Engineer: This site on a SLAP domain-containing protein from Bacillaceae mixes tryptophans and aliphatic side chains with charges of both signs. A binder has to cover the greasy surface while finding partners for the polar groups it buries.

The target sequence is: MQKLQFESAWDKTISENDRERIQQVFLETSSSQNKDIEFTPLWEAMNHKGELLITVLVQNFSEQKISFHNEKLQYWEDENIVAEHSFTLPALMIEPSTSMPWTFIFPTDSFYSHPLLRNGKITFAEINS

The starting minibinder, 63 residues long, is: NKNFYYKSISAGLLYFTQKLGASEGEEKEEKLKELREFLKSIGVKDADKLDPEEALEVLRKKA

Predicted structure:
């Protein structure tokens, strides 16, 4: 049975409204029969410095703990790759059968094109290996 | 468009939560300065008096 977990700083600071939204998305998507890792979109934004803030529910449907160490991720809008960046995130450790929300921050020098903030998704860069 | 401001506040809250937790020394001071400027931009007049935990709580209440 899939579990929803919040990283400790997130759990302390997230607003009630945002917590409820994430809980609803989790309930709608946690019955996937996929045995892999899915990134379910939650929010897309840019900050005042032009960095791309992509918040997703990271859903670990596997039986293995996952972590991010020099892990190259891509942000796509429809069929267009928009940004690519390697992430090392020691605070993001996801137990088996556990979903956790997270904001992936793409710096401005990681862009291939200007983000439109529409139909965005995150993928592992090495999906086709 | 009515939810754009709300979504930006939520994104800001989560961004600063993650950045302040991952930073130390001079980088943390710079991120706190950025957070205070963000709070001023959304109407918080006394933001310069807030420590990181207080500043995040102000932001959380607006999200």
């Amino acid at each position: 049975m899939q579990k929803l977990q919040f990283e400790s700083a997130w759990d302390k600071t997230i607003s009630e409204n945002d917590r409820e939204r994430i809980q609803q998305v989790f309930l709608e998507t946690s019955s996937s029969q996929n045995k892999d890792i899915e990134f379910t979109p939650l929010w897309e934004a840019m900050n005042h410095k032009g960095e791309l803030l992509i918040t997703v529910l990271v859903q670990n449907f596997s039986e293995q703990k996952i972590s991010f160490h020099n892990e190259k991720l891509q942000y796509w809008e429809d069929e267009n790759i928009v940004a690519e960046h390697s992430f090392t995130l020691p605070a993001l450790m996801i137990e088996p059968s556990t979903s956790m929300p997270w904001t992936f921050i793409f710096p401005t020098d990681s862009f291939y094109s200007h983000p439109l903030l529409r139909n965005g998704k995150i993928t592992f860069a090495e999906i086709n290996s | 468009n009515k939810n754009f401001y709300y979504k930006s506040i939520s994104a800001g809250l989560l961004y600063f939560t993650q950045k302040l937790g991952a930073s130390e020394g001079e980088e943390k001071e710079e991120k706190l300065k950025e957070l205070r400027e963000f709070l001023k931009s959304i109407g918080v007049k006394d933001a310069d008096k807030l420590d990181p935990e207080e500043a995040l709580e102000v932001l959380r209440k607006k999200a």

How do they meet?

Analyst: The binder's first helix lies across target W10, W43, L53 and I105. Its second helix meets the target loop carrying H48 and K49, and its third reaches target T13 through S15. All structures and binding effects here are computed estimates that would need confirming by experiment.

Engineer: Is K7V, in the binder's first helix, predicted to strengthen or weaken binding?

Analyst: Neither; predicted binding stays about the same. The lysine has no consistent partner, and valine only grazes target M46, so there seems to be little to lose or gain. The starting design remains the running best.

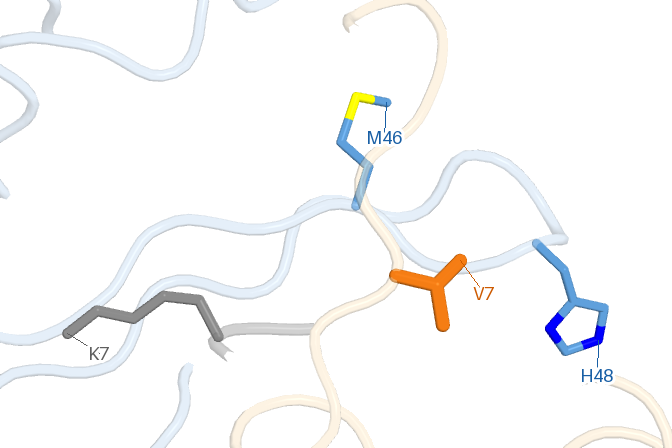
K7V near target M46 and H48, with the old binder laid onto the new pose, the old side chain gray, the new one orange and target residues blue. Each close-up shows one of several predicted models, with close polar atoms joined by dashes; the description keeps to bonds found in a majority of the models.

Engineer: Does Q18W, farther along that helix, make the binder bind better?

Analyst: No, it is predicted to bind far worse. The glutamine hydrogen-bonds to target W10 and the backbone of T103 while resting against W102 and T103. With tryptophan, the binder has no reliable placement. An amide can both donate and accept hydrogen bonds, and a bulky indole probably cannot reproduce that fit.

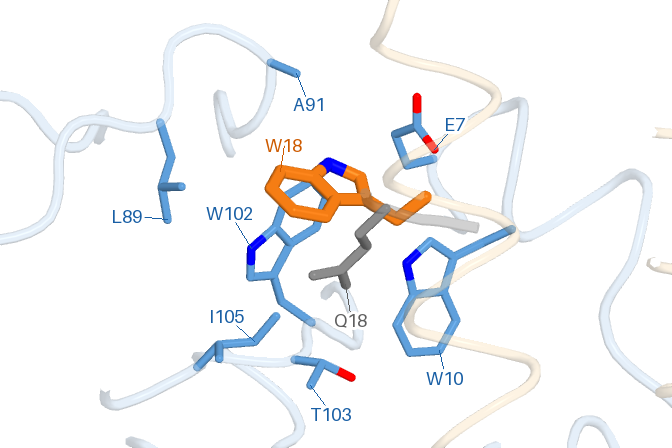
Q18W among target residues including W10, W102, T103 and I105.

Engineer: Say whether Y15S, also in the first helix, hurts or helps.

Analyst: It helps predicted binding. Serine lies against target L53 and I105, just as tyrosine does. Elsewhere, binder K19 gains a salt bridge to target E51, binder L14 reaches target I14, and binder E34 settles against target K49, while binder K31 no longer sits near that like charge. The smaller side chain may let the helices seat better. This design becomes the running best.

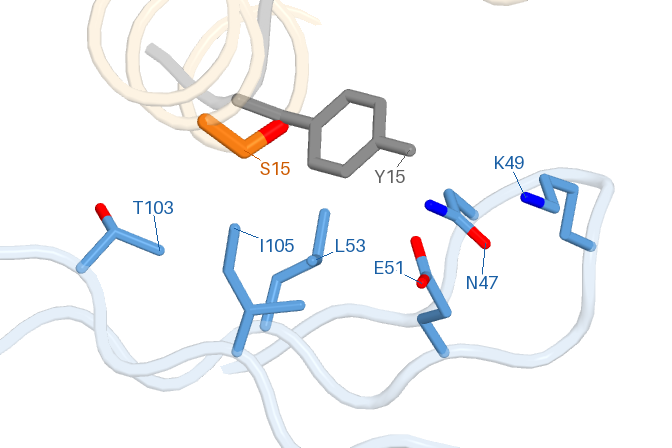
Y15S with target L53, I105, E51 and their neighbours.

Engineer: What's the effect of E34L, in the second helix?

Analyst: Negative, and predicted to be strongly so. The glutamate lies against target K49 and forms a salt bridge with it, despite having the like charge of target E51 nearby. Leucine yields no dependable bound arrangement, suggesting that the attraction outweighs the repulsion.

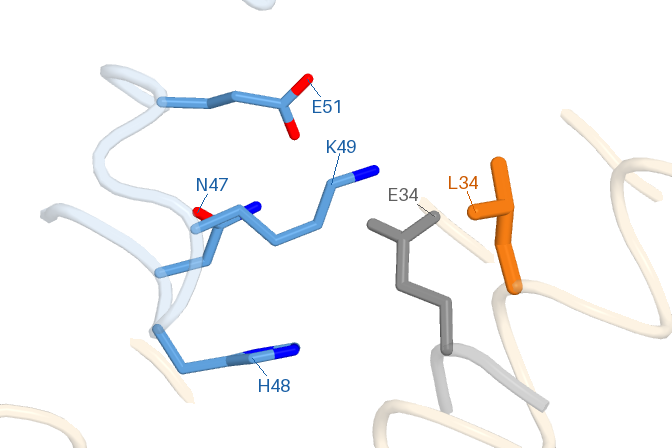
E34L beside target N47, H48, K49 and E51.

Engineer: Does R60W, in the third helix, render the binder less effective?

Analyst: Yes, far less effective in the prediction. Arginine runs along target T13, I14 and S15, whereas the tryptophan design cannot be placed with confidence. A long, flexible side chain with a polar tip may follow this partly polar stretch better than a rigid ring.

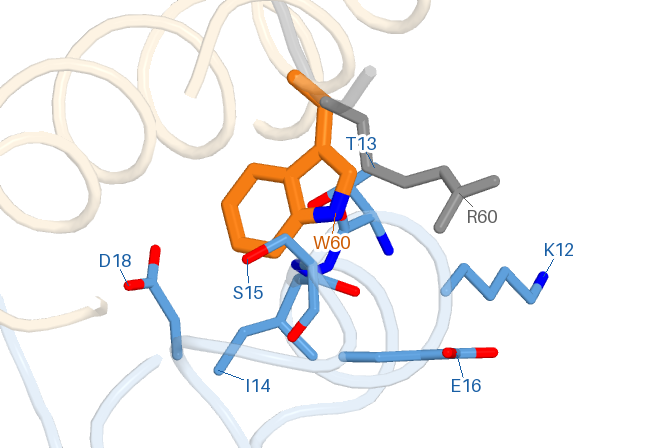
R60W laid onto the earlier design's pose, near target T13, I14 and S15.

Engineer: How does the E37W substitution, in the second helix, alter the interaction?

Analyst: It leaves the predicted strength about the same. Glutamate only brushes target H48, and tryptophan makes fuller contact with it, but binder K31 moves back near the positive charge of target K49. Those effects may cancel. The running best still carries only Y15S.

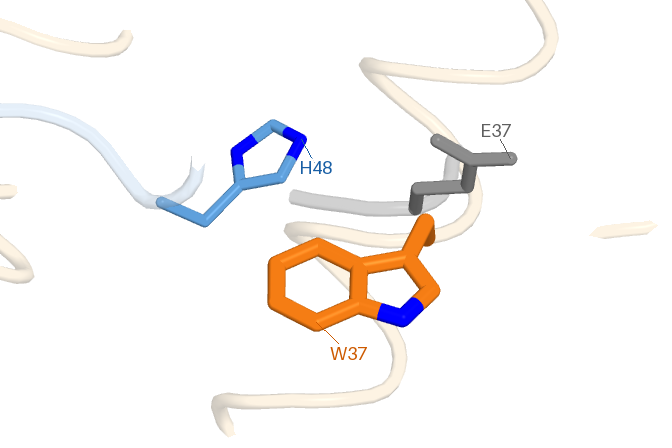
E37W next to target H48.

Engineer: Is E34S predicted to strengthen or weaken binding?

Analyst: To weaken it greatly. Serine cannot supply the glutamate's salt bridge to target K49, and no convincing complex emerges. Since a small polar residue and a hydrophobic one both fare badly here, the likely requirement is a negative charge with enough reach.

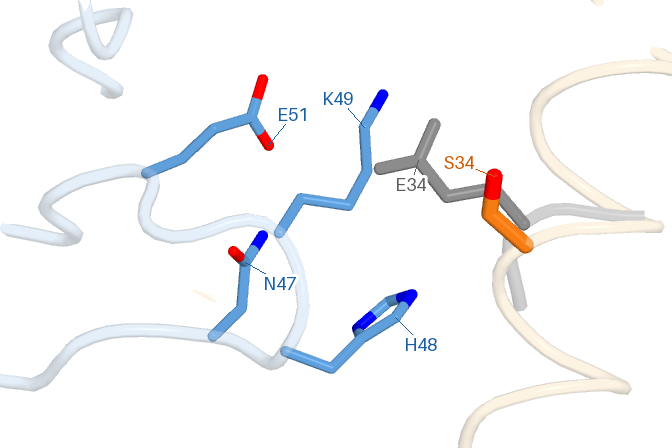
E34S laid onto the earlier design's pose, beside target N47, H48, K49 and E51.

Engineer: Does Q18V make it bind better?

Analyst: No, computed binding is much worse, and the binder's position becomes uncertain. Valine's side chain cannot make the glutamine's hydrogen bonds to target W10 and the T103 backbone. Taken with the tryptophan result, this points to loss of the amide, beyond any problem of bulk.

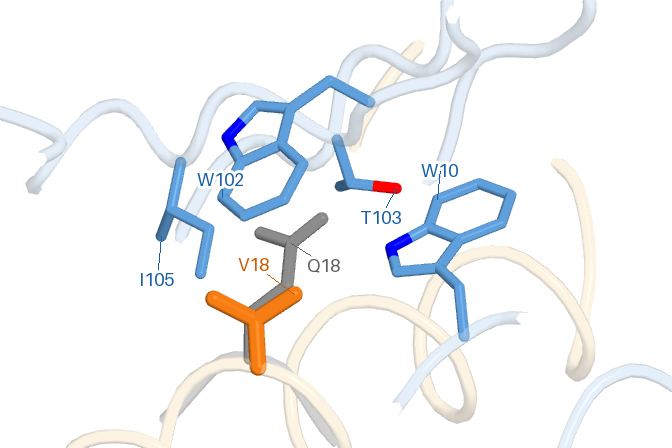
Q18V laid onto the earlier design's pose, with target W10, W102, T103 and I105.

Engineer: Does Y5M, early in the first helix, hurt or help?

Analyst: It helps, by a large predicted margin. In the running best, tyrosine rests on target M46, while methionine keeps no lasting target contact. However, binder K7 now meets target W43, binder F38 meets target N47, and binder E34 gains a backbone hydrogen bond to target H48. Removing the ring may allow a better fit elsewhere. The running best is now Y5M+Y15S.

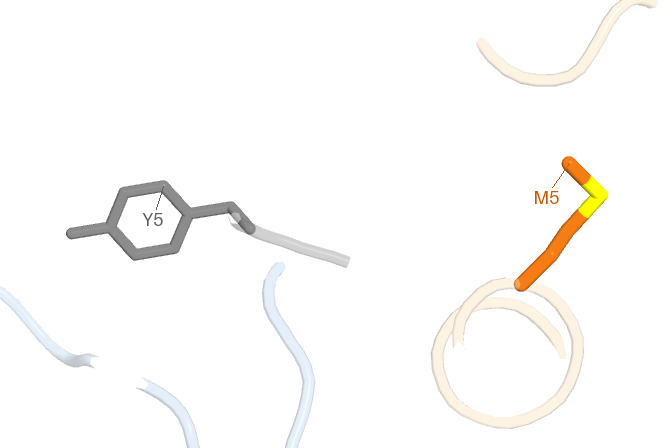
Y5M with the old binder laid onto the new pose and no target residue close enough to draw.

Engineer: What does G21A in the first helix do to binding?

Analyst: Positive is the prediction. Glycine has no regular target contact, and alanine just reaches target A9. So light a touch hardly explains the gain, though alanine's greater preference for helices may also steady the binder. The running best becomes Y5M+Y15S+G21A.

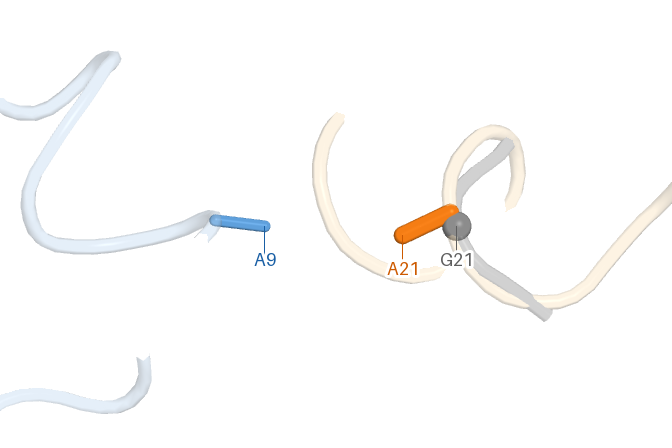
G21A next to target A9.

Engineer: Does E37Y make the binder less effective?

Analyst: Yes, it is expected to be much less effective. Tyrosine leans on target H48, which glutamate only skims, but binder E34 loses its backbone hydrogen bond to that histidine and binder F38 leaves target N47. The neutral tryptophan substitution comes from a design lacking those contacts, so a ring here may be costly only when it has them to disturb.

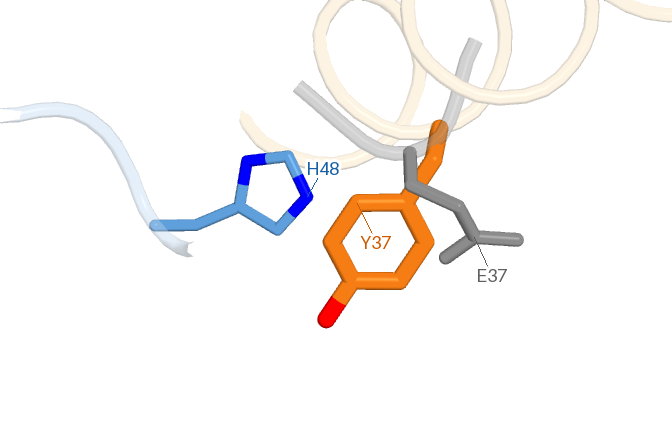
E37Y next to target H48.

Engineer: State how R60L alters the interaction.

Analyst: The modelled interaction is greatly diminished. In the running best, arginine hydrogen-bonds to the backbone of target I14 as well as lying along T13 through S15. Leucine leaves the binding geometry unresolved. Like tryptophan, it probably lacks the needed combination of flexible reach and polar tip.

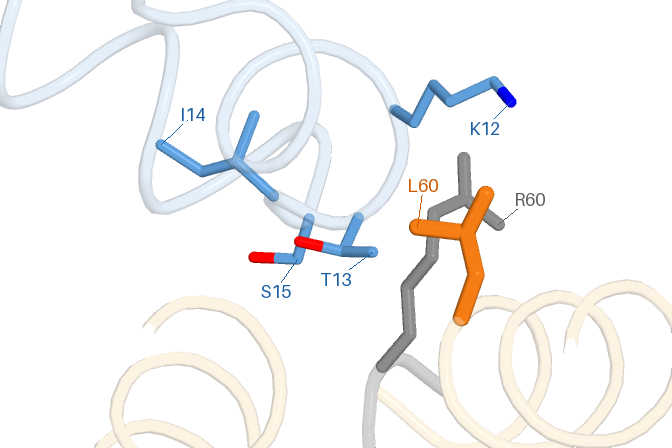
R60L beside target K12, T13, I14 and S15.

Engineer: Is F38S, in the second helix, expected to strengthen or weaken binding?

Analyst: It is expected to weaken it sharply. The phenyl ring covers target N47 and H48, and with serine there is no trustworthy pose. Even polar residues offer flat faces for packing, and serine is presumably too small to use them.

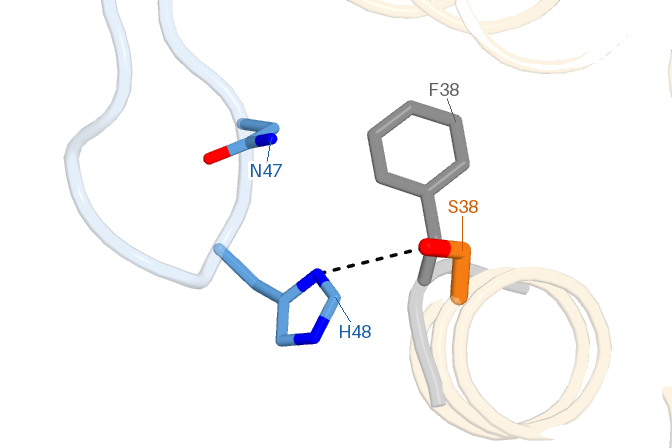
F38S beside target N47 and H48.

Engineer: Does E37P improve binding?

Analyst: No, predicted binding falls steeply. Glutamate's faint contact with target H48 is little to lose, yet the proline design finds no clear seat. Proline lacks a backbone amide hydrogen and may distort the helix that presents binder E34 and F38.

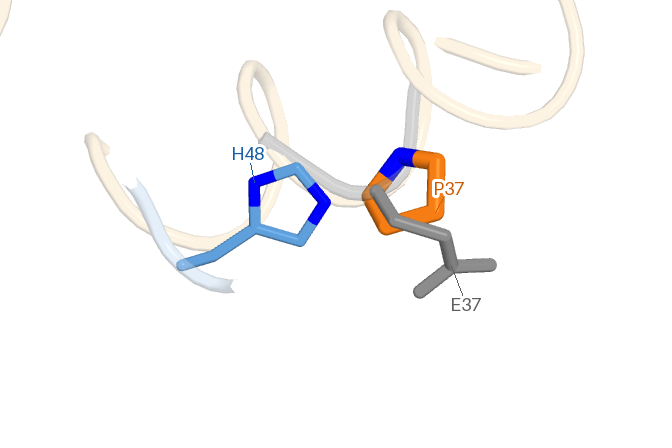
E37P near target H48.

Engineer: Say whether L14Y, in the first helix, hurts or helps.

Analyst: Neither, as predicted. Leucine sits against target W10 and I14. Tyrosine keeps those contacts, extends to target D18 and W43, and hydrogen-bonds to D18 and the backbone of target S15. The added bonds may only repay the cost of stripping water from polar groups. The running best keeps leucine.

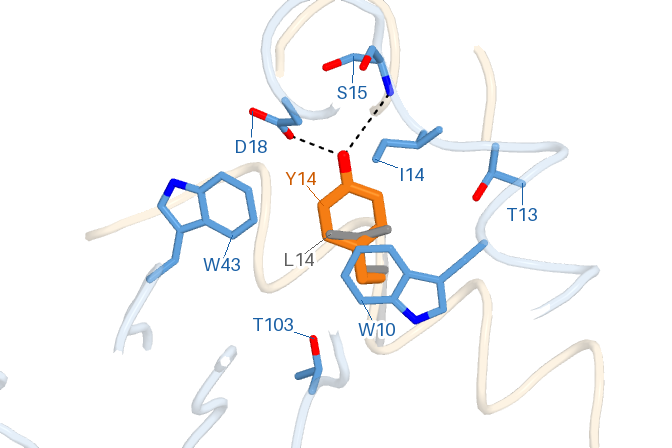
L14Y among target residues including W10, I14, S15, D18 and W43.

Engineer: And the effect of neighbouring L13K?

Analyst: Negative, with a large computed loss. Leucine contacts target T13, while lysine forms a salt bridge with target D18. Binder K7 shifts from target W43 to L117, and binder S8 picks up target W43 and a backbone-to-backbone hydrogen bond with target E44. Meanwhile, binder A11 leaves target L53, and binder E34 loses its backbone bond to target H48. The new charge pair seems to pull the binder into a poorer position.

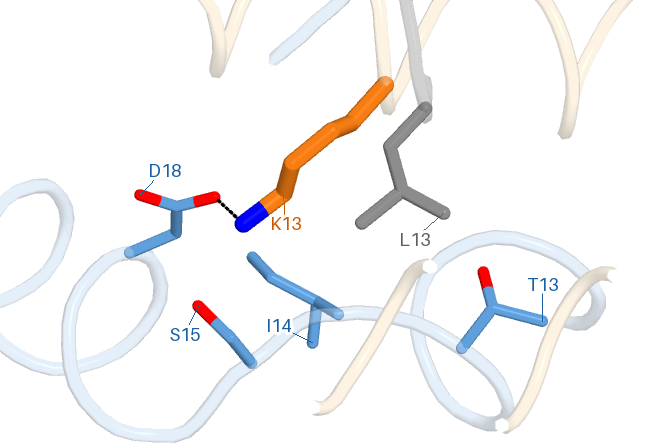
L13K with target T13, I14, S15 and D18.

Engineer: Does K19Y, in the first helix, render the binder less effective?

Analyst: Yes, predicted binding is far weaker. Both side chains touch target I105, but tyrosine gives up the salt bridge to target E51. The backbone hydrogen bonds from binder E34 to target H48 and from binder R60 to target I14 also disappear. Binder E34 escapes the like charge of target E51, but apparently that does not compensate.

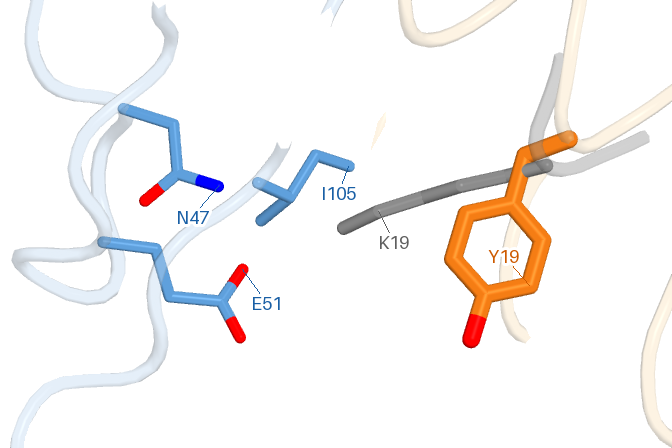
K19Y beside target N47, E51 and I105.

Engineer: Which design is best overall?

Analyst: Y5M+Y15S+G21A, which is predicted to bind far better than the start and has a confidently modelled interface.

Its sequence is: NKNFMYKSISAGLLSFTQKLAASEGEEKEEKLKELREFLKSIGVKDADKLDPEEALEVLRKKA

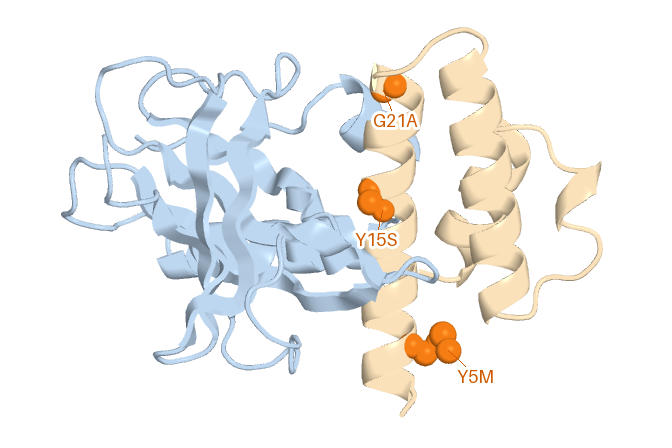
The whole final complex, with the target pale blue, the binder pale orange and the side chains changed by Y5M+Y15S+G21A as orange spheres.

Engineer: What does this target want from a binder?

Analyst: The predictions favor a first helix that combines hydrophobic packing with well-placed polar groups. Binder A11, L13 and L14 provide packing, with tyrosine tolerated at 14. Binder Q18 offers an amide to target W10 and the T103 backbone, and binder K19 a positive charge to target E51. Binder S10 and T17 hydrogen-bond to target D18 and T13 respectively, though no substitution tests them. On the other helices, the predictions favor an acid at 34 for target K49, an aromatic ring at 38 for target N47 and H48, and arginine at 60 along target T13 through S15.

Around those binder positions, they favor methionine at 5 and serine at 15 over tyrosine, and alanine at 21 over glycine. They disfavor stripping away the polar anchors, putting lysine at 13 or proline at 37, and gaining a local contact at the expense of the fit elsewhere.